# Substitutions in a nanobody modelled against a helix-turn-helix regulator

The target was a helix-turn-helix transcriptional regulator from Streptosporangiales.

Target sequence: MNASEESNSTADEAWDPDWQLVGLRLRTAREYLNFAQQYVSDATGIPRTAISEIERGARKVDSLELRKLAKLYRKPIGFFLDQDADAAEADHAALMLARTLGPLTDNDREQVLKFAEFLQSAYAARQEEDAR

Starting nanobody, numbered sequentially rather than by an antibody scheme: QVQLQESGGGLVQAGGSLRLSCAASGSDFIPFDTGWYRQAPGKQRELLASIFSDGTTRYADSVKDRFTISRDNAKNTVYLQINSLKPEDTAVYYCNSEYDSGSGRSYDYWGQGTQVTVSS

Here is the predicted structure of the unmutated complex.
């Protein structure tokens, strides 16, 4: 009965690291194209609230939904589903850096890096984020 | 610049209740979607409840019967009512609010968190 098997530590159902990465990849692709969530909703028939939940990793995207999103974003489905754990972790960090640093001055970049570190520490806050 | 501030945490006995607040301040903050999360020592942060721009709410199964999320637009505040508290609810509670810039880019804001400690 230990919930640690499925809904804890490494594979929590509501906040699963794999689904967080899939969601971040989807969100990044949408933002790269400058699509609002409502536009994607209108184009795919997926409710906007579901797109929001999927992008946060709070909701698993099903295969038909992913096919629609991948088609709209002009990416192969495999782009969003990379299952290599090392590559997935590197992709997450790279995506966060791209969203944080690209448009900034040096001073603003430092501030956004602190915010990115906060988000990373919230995700990886398994007591390893104590380099502060 | 938008800032979120959680409040309402504290020490409470098992079976008790608290109301957490997430107040937004800044020049023109109107959140689209707001979520409440918690993180207990040694565990990953988990999403507990969300309230979306259209008023729709959603709850994690683990808290569905005990927690209620609501919003007061006049006060620019989202609340989480947490009832029938158990020691396993002890955690830091965070709010997150998404703000859509209108250019297709979404921005997330996080509060600093408020501690809830439930004694048995």
């Amino acid at each position: 009965m230990n919930a640690s098997e499925e809904s804890n530590s490494t594979a929590d159902e509501a906040w699963d690291p794999d689904w967080q990465l899939v969601g971040l990849r989807l969100r990044t692709a949408r933002e790269y194209l400058n699509f609002a969530q409502q536009y994607v909703s209108d184009a795919t028939g997926i409710p906007r609230t579901a797109i929001s939940e999927i992008e946060r990793g709070a909701r698993k995207v099903d295969s038909l939904e992913l096919r629609k999103l991948a088609k709209l974003y002009r990416k192969p489905i495999g782009f969003f589903l990379d299952q290599d754990a090392d590559a997935a972790e590197a992709d997450h960090a790279a995506l966060m850096l791209a969203r944080t640093l690209g448009p900034l001055t040096d001073n603003d970049r430092e501030q956004v890096l602190k915010f990115a570190e906060f988000l990373q520490s919230a995700y990886a806050a398994r007591q390893e984020e104590d380099a502060r | 610049q938008v800032q979120l501030q959680e409040s309402g945490g504290g020490l409470v006995q098992a079976g008790g209740s608290l109301r957490l607040s997430c107040a937004a301040s800044g020049s023109d903050f109107i959140p689209f979607d707001t979520g409440w999360y918690r993180q207990a020592p040694g565990k990953q942060r988990e999403l507990l409840a969300s309230i979306f721009s259209d008023g729709t709410t959603r709850y994690a199964d683990s808290v569905k019967d005990r927690f209620t999320i609501s919003r007061d637009n006049a006060k620019n505040t989202v609340y989480l009512q947490i009832n029938s508290l158990k020691p396993e609810d002890t955690a830091v509670y965070y709010c997150n609010s998404e703000y859509d810039s209108g250019s297709g880019r979404s921005y997330d804001y996080w509060g600093q968190g408020t501690q809830v400690t439930v004694s048995s």

All structures and effects were computational predictions, and none was measured in a laboratory.

## 1. I30S/E98V

The first round changed nanobody I30 in CDR1, which had no stable target contact, and E98 in CDR3, which formed a salt bridge with target R56. Predicted binding was essentially unchanged, and the starting design remained the baseline.

S30 made no stable contact, and V98 only grazed target R27 and R56. The pose shifted and nanobody L47 settled against target A58, possibly offsetting the lost salt bridge.

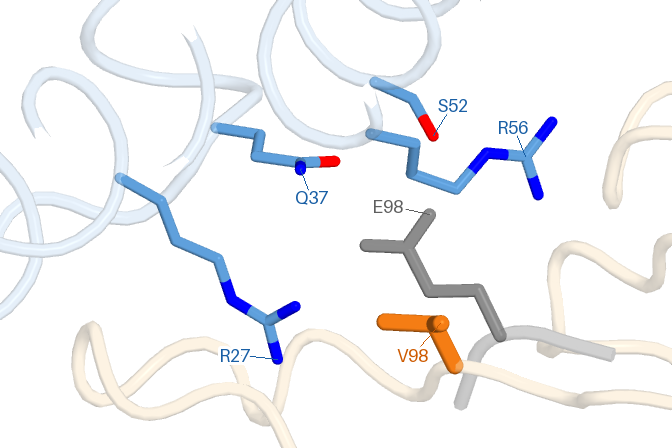
E98V with target R27, Q37, S52 and R56, showing the old side chain in gray, the new one in orange and target residues in blue. Here and below, any dashes link polar atoms that lie close in one sampled model; the text counts only contacts that most of the models share.

## 2. G102P

Proline replaced CDR3 G102, which had no consistent contact with the target. Predicted binding improved, and this variant became the baseline.

The pose shifted, although P102 merely brushed target A36. So small a contact suggested an indirect effect: proline restricts the backbone and may have held the loop in a favorable shape.

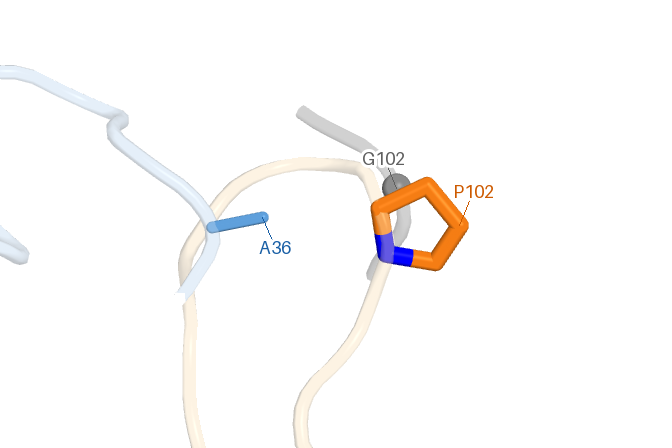
G102P beside target A36.

## 3. S103Y/G104I/Y107H

In CDR3, S103 lightly touched target N34, the G104 backbone hydrogen-bonded to target R30, and Y107 grazed target R27. Substituting all three was predicted to be strongly deleterious, so the baseline was kept.

The variant could not be placed reliably on the target. A branched isoleucine may have been incompatible with the backbone shape at G104, but the other substitutions could also have been responsible.

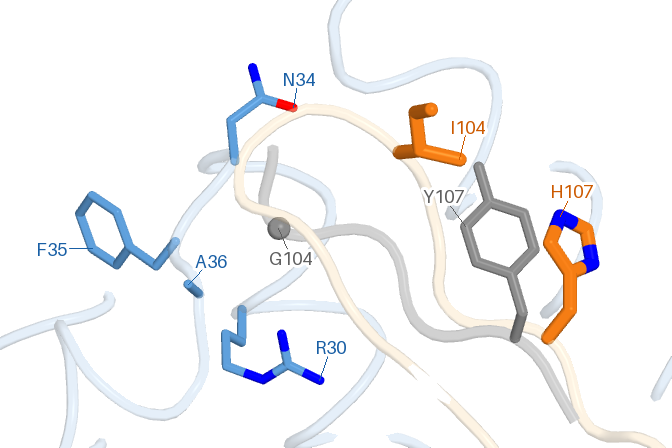
G104I and Y107H laid onto the baseline pose, with target R30, N34, F35 and A36.

## 4. Y99L/S106T

Nanobody Y99 had no stable target contact, whereas S106 hydrogen-bonded to target R30 and, through its backbone, to target E31. With both substitutions the modelled interaction became stronger, and the pair was carried forward.

L99 also lacked stable contacts. T106 kept the serine's bonds and added packing against target R27, plausibly through its extra methyl group. Nearby, nanobody D100 exchanged a salt bridge with target R30 for packing against target A36 and a hydrogen bond to the backbone of target Q38. This round did not separate the two substitutions.

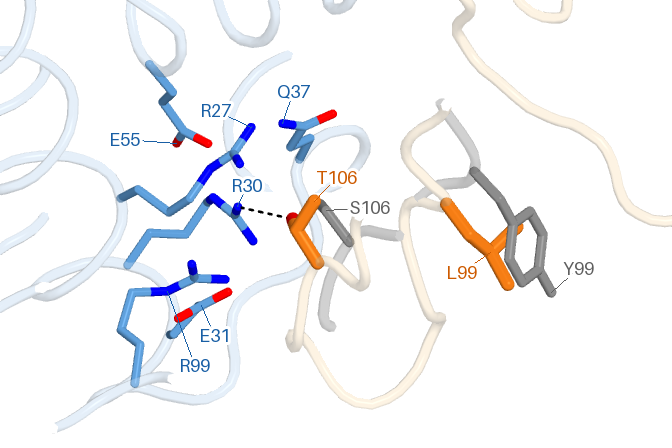
S106T and Y99L with target R27, R30, E31, Q37, E55 and R99.

## 5. D54N/D108A

This round removed two negative charges from the nanobody. D54 in CDR2 made marginal contact with target T49, while D108 in CDR3 no longer held its starting salt bridge with target R27. Predicted binding was greatly reduced, and neither substitution was kept.

No dependable pose emerged. The sparse baseline contacts did not explain the loss, although acidic residues may have helped at longer range near this arginine-rich surface.

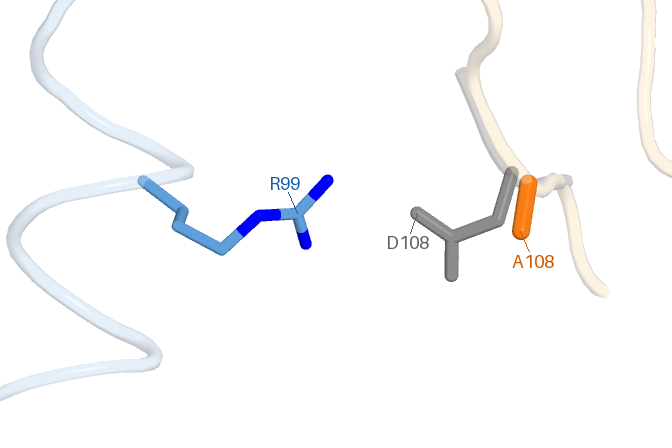
D108A laid onto the baseline pose, with target R99.

## 6. D100V/S103T

Nanobody D100 lay against target A36 and Q37 and hydrogen-bonded to the target backbone at Q37 and Q38, while S103 brushed target N34. The double substitution made the modelled interaction much weaker and was discarded.

The resulting complex was too uncertain to assign contacts. A valine side chain cannot accept hydrogen bonds as aspartate does, which offered a likely explanation without excluding an effect of S103T.

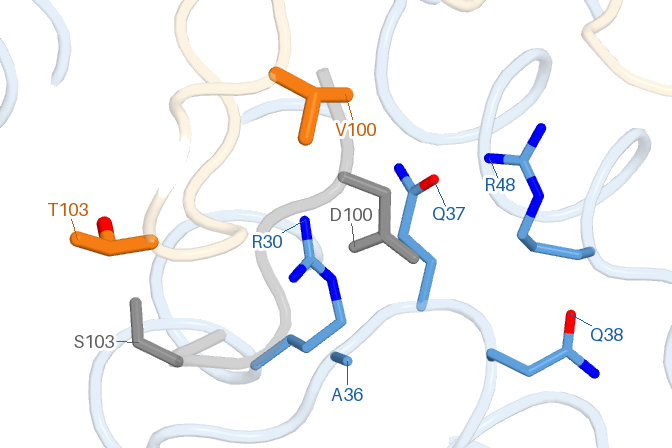
D100V and S103T overlaid on the baseline pose, with target R30, A36, Q37, Q38 and R48.

## 7. D54R/D100K/G104D

Basic residues replaced nanobody D54, near target T49, and D100, bonded to the target backbone at Q37 and Q38. Aspartate replaced G104, the partner of target R30. Predicted binding fell sharply, leaving the baseline in place.

No reliable pose was obtained. The new positive charges may have been repelled by target arginines such as R48, and a side chain at position 104 may have distorted the loop.

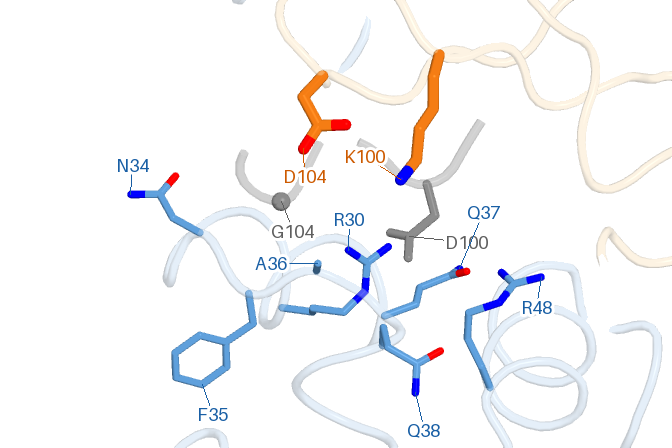
D100K and G104D laid onto the baseline pose, with target R30, N34 to Q38, and R48.

## 8. S50D/D100W/G104Y

In the baseline, CDR2 S50 hydrogen-bonded to target R56, D100 to the target backbone at Q37 and Q38, and G104 to target R30. Their joint replacement was predicted to be highly deleterious and was not adopted.

The variant's placement was uncertain. Two large aromatic side chains probably crowded a region where small CDR3 residues had approached the target closely, and the contribution of S50D remained unknown.

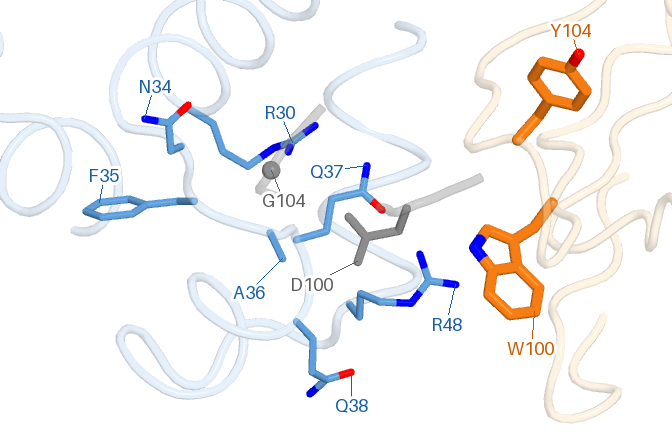
D100W and G104Y overlaid on the baseline pose, with target R30, N34 to Q38, and R48.

## 9. F52A/S53W/R105F

Nanobody F52 rested against target T49 and E53, nanobody S53 hydrogen-bonded to target R48, and nanobody R105 bonded to the backbone of target R99. The modelled interaction became far weaker, and the baseline stood.

A52 retained packing only with target T49, and W53 scarcely reached target R48. F105 lay against target E31, M96 and R99. Nanobody L47, D54 and R58 gained packing, but S50 lost its bond to target R56. The new contacts apparently did not compensate for the missing F52 ring and hydrogen bonds.

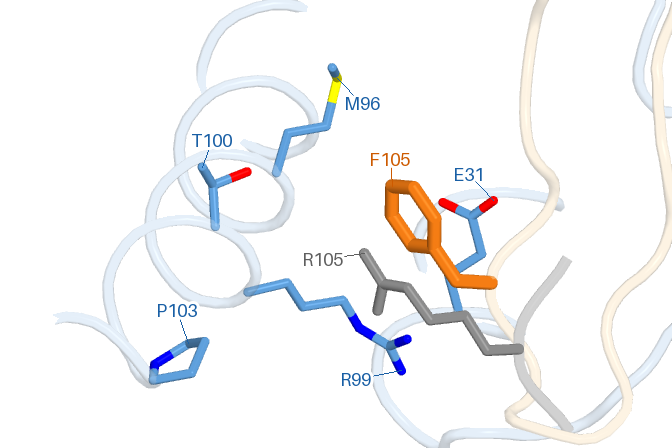
R105F with target E31, M96, R99, T100 and P103.

## 10. D100N/P102A/G104N

Within CDR3, D100 bonded to the target backbone at Q37 and Q38, P102 grazed target A36, and G104 bonded to target R30. The three substitutions greatly reduced predicted binding and were dropped.

New contacts could not be assigned with confidence. Loss of the aspartate's charge, the proline's rigidity or the glycine's backbone freedom could each have unsettled the loop.

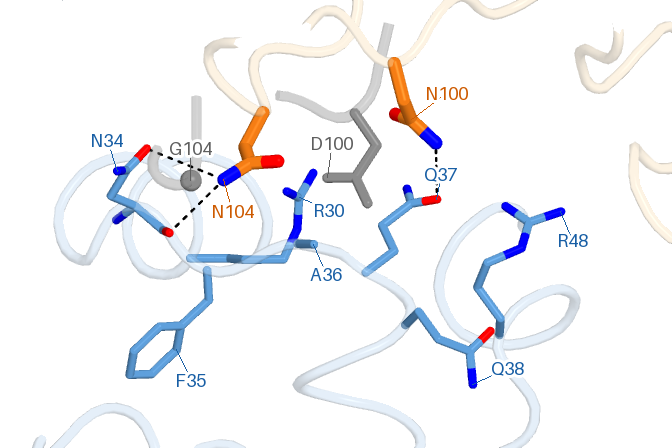
G104N and D100N with target R30, N34 to Q38, and R48.

## 11. D100E/R105L/T106G

Nanobody D100 and R105 both bonded to the target backbone, the former at Q37 and Q38 and the latter at R99. T106 engaged target R27, R30 and E31. The combination was predicted to be strongly deleterious, and the baseline was retained.

The prediction gave no trustworthy pose. Glutamate preserved the charge but may have been too long, while leucine and glycine removed side chains capable of hydrogen bonding.

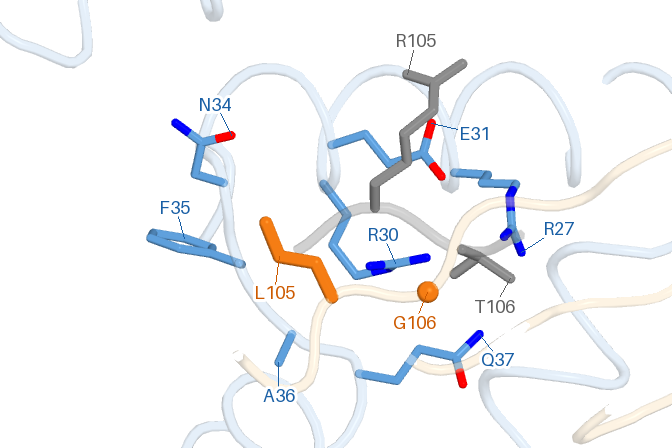
T106G and R105L with target R27, R30, E31 and N34 to Q37.

## 12. F29L/I30S/S101D

Neither F29 nor I30 in CDR1 contacted the target consistently, and CDR3 S101 only brushed target A36. The substitutions were together predicted to be beneficial, and all three entered the baseline.

L29 and S30 still lacked stable contacts, and D101 touched target A36 just as lightly, so the contacts did not explain the gain. Added negative charge or altered loop shape may have contributed.

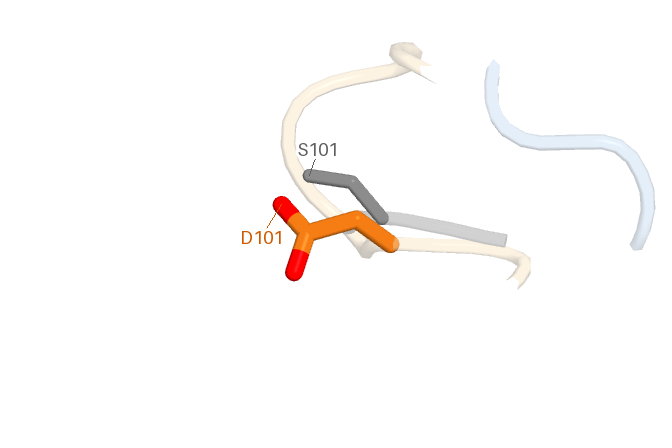
S101D, with no target residue near enough to be drawn.

## 13. E98D/G104D/R105N

Nanobody E98 now formed a salt bridge with target R27 and lay against target R56, while G104 bonded to target R30. R105 rested on target P103 and bonded to the backbone of target R99, despite their like charges. Predicted binding was severely reduced, and the variant was set aside.

No pose could be established with confidence. The shorter side chains at positions 98 and 105 may have fallen short of their partners, and replacing G104 may again have strained the loop.

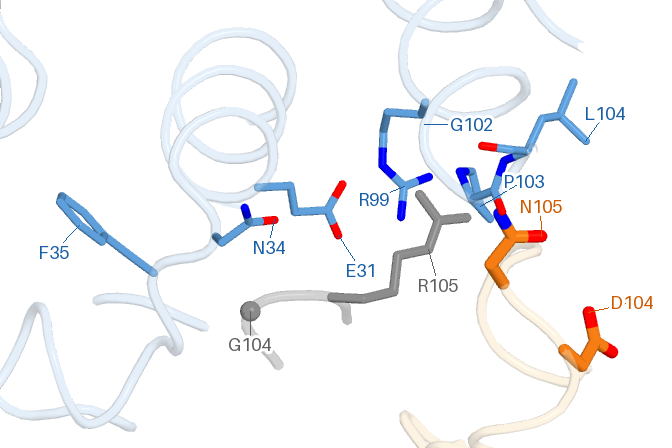
R105N and G104D laid onto the baseline pose, with target residues including E31, N34, F35, R99 and P103.

## 14. D54E/R58K/R105D

Nanobody D54 grazed target T49, R58 made packing and a salt bridge with target E53, and R105 engaged target R99 and P103. The modelled interaction weakened greatly, so the baseline did not change.

E54 gained a salt bridge with target R48, and nanobody T106 gained a hydrogen bond to target E31. However, K58 kept only its packing, and D105 had no stable contact. The loss of one or both arginines probably outweighed the gains.

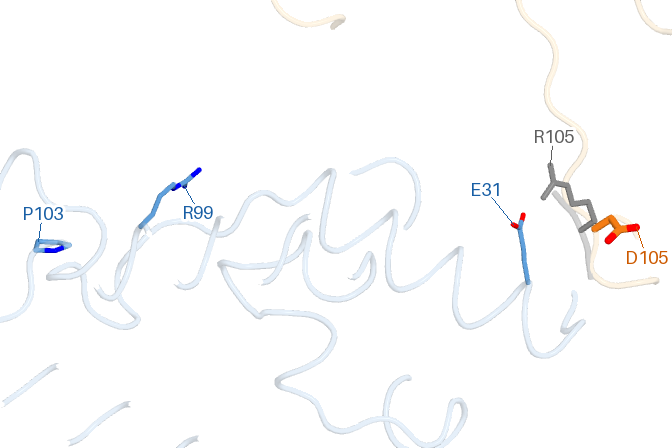
R105D with target E31, R99 and P103.

## 15. T106S

This round restored the original serine at nanobody T106, which lay against target R27, hydrogen-bonded to target R30, and bonded through its backbone to target E31 and R99. Predicted binding was greatly reduced, and threonine was kept.

S106 hydrogen-bonded to target R30 and E31 but lost the contacts with R27 and R99. Nanobody D33 also lost a hydrogen bond to target S52, and E98 its packing against target R56. The threonine methyl therefore seemed to help seat the loop, supporting a role for S106T in round 4.

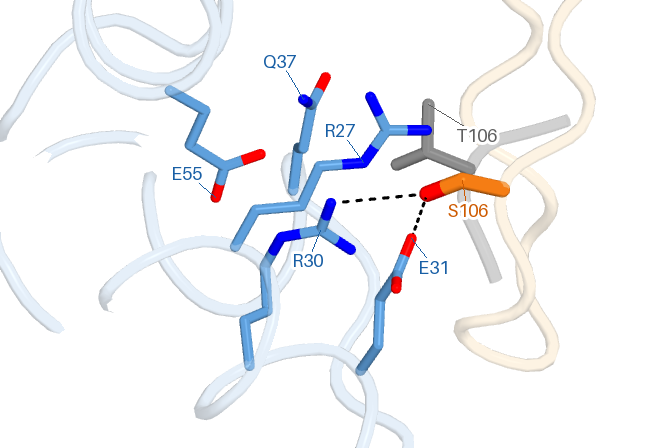
T106S with target R27, R30, E31, Q37 and E55.

## 16. D33E

Glutamate replaced CDR1 D33, which formed a salt bridge with target R48 and a hydrogen bond with target S52. The substitution was predicted to be strongly deleterious and was not retained.

E33 made the same interactions, so the contacts did not account for the result. Accommodating an extra methylene may have compromised their geometry.

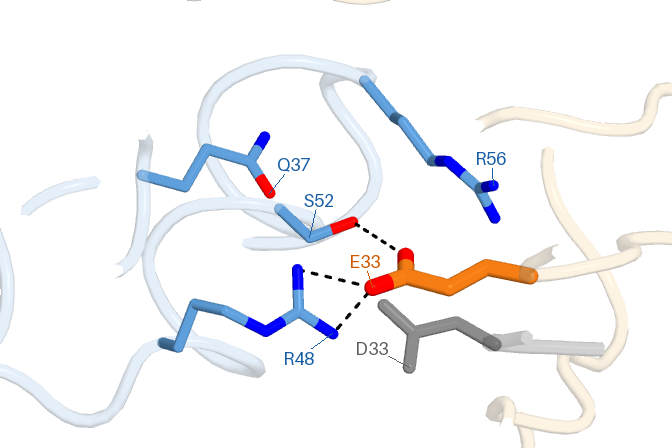
D33E with target Q37, R48, S52 and R56.

## 17. D101E

Nanobody D101, in marginal contact with target A36, was lengthened to glutamate. The modelled interaction became weaker, and aspartate stayed in the baseline.

E101 still only brushed target A36, but nanobody D33 lost its hydrogen bond to target S52. Because the charge was conserved, side-chain length appeared to matter, perhaps through loop positioning.

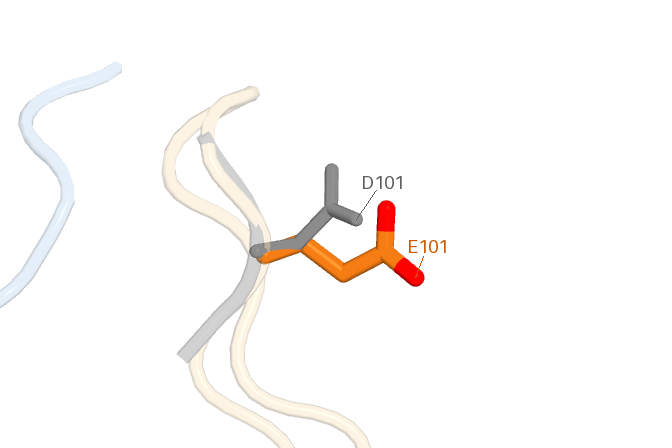
D101E, with no target residue near enough to be drawn.

## 18. D33E/D100N/G104N

Nanobody D33 engaged target R48 and S52, and G104 bonded to target R30. D100 lay against target A36, Q37 and R48 while bonding to the target backbone at Q37 and Q38. Predicted binding dropped steeply, and the baseline was kept.

The complex could not be modelled reliably. D33E alone had caused a large predicted loss in round 16 and may have been sufficient here, leaving the effects of the asparagines unresolved.

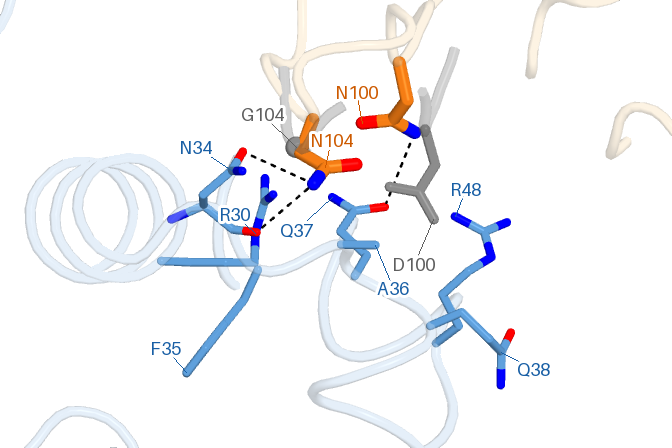
G104N and D100N with target R30, N34 to Q38, and R48.

## Final design and target preferences

The best design was the baseline from round 12, carrying F29L/I30S/Y99L/S101D/G102P/S106T. Its predicted binding was greatly improved over the start, and its interface was modelled with confidence.

Final sequence: QVQLQESGGGLVQAGGSLRLSCAASGSDLSPFDTGWYRQAPGKQRELLASIFSDGTTRYADSVKDRFTISRDNAKNTVYLQINSLKPEDTAVYYCNSELDDPSGRTYDYWGQGTQVTVSS

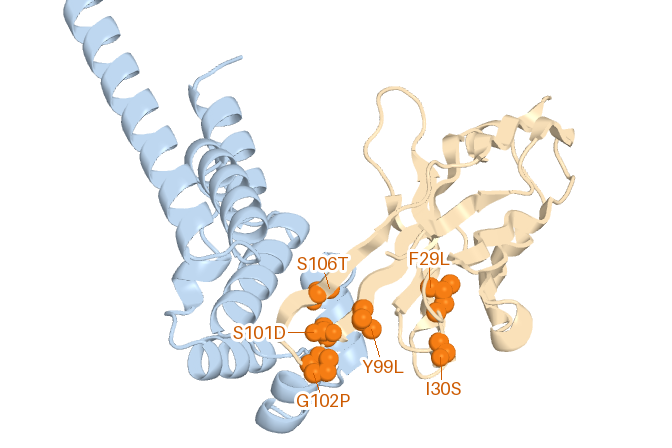
The final complex, with the target in pale blue, the nanobody in pale orange and side chains that differ from the start as orange spheres.

The predictions favored a binder that met the target's arginines with acidic and hydroxyl groups: D33 and S53 at target R48, S50 at target R56, and E98 at target R27. CDR2 also supplied an aromatic F52 against target T49 and E53, and a basic R58 paired with target E53. Of these positions, only 33 was tested alone, and there aspartate was strongly preferred to glutamate.

In CDR3, the favored design had a short acidic D100 against the target backbone at Q37 and Q38, glycine at 104 beside target R30, and a long R105 reaching the backbone of target R99. Single substitutions supported proline over glycine at 102, threonine over serine at 106, and aspartate over glutamate at 101.

The predictions argued against lengthening nanobody D33 or D101 and against removing the T106 methyl, however conservative those changes appeared. They also favored leaving D54, D100, G104 and R105 intact: every variant that replaced one had much weaker predicted binding, although each carried other substitutions as well.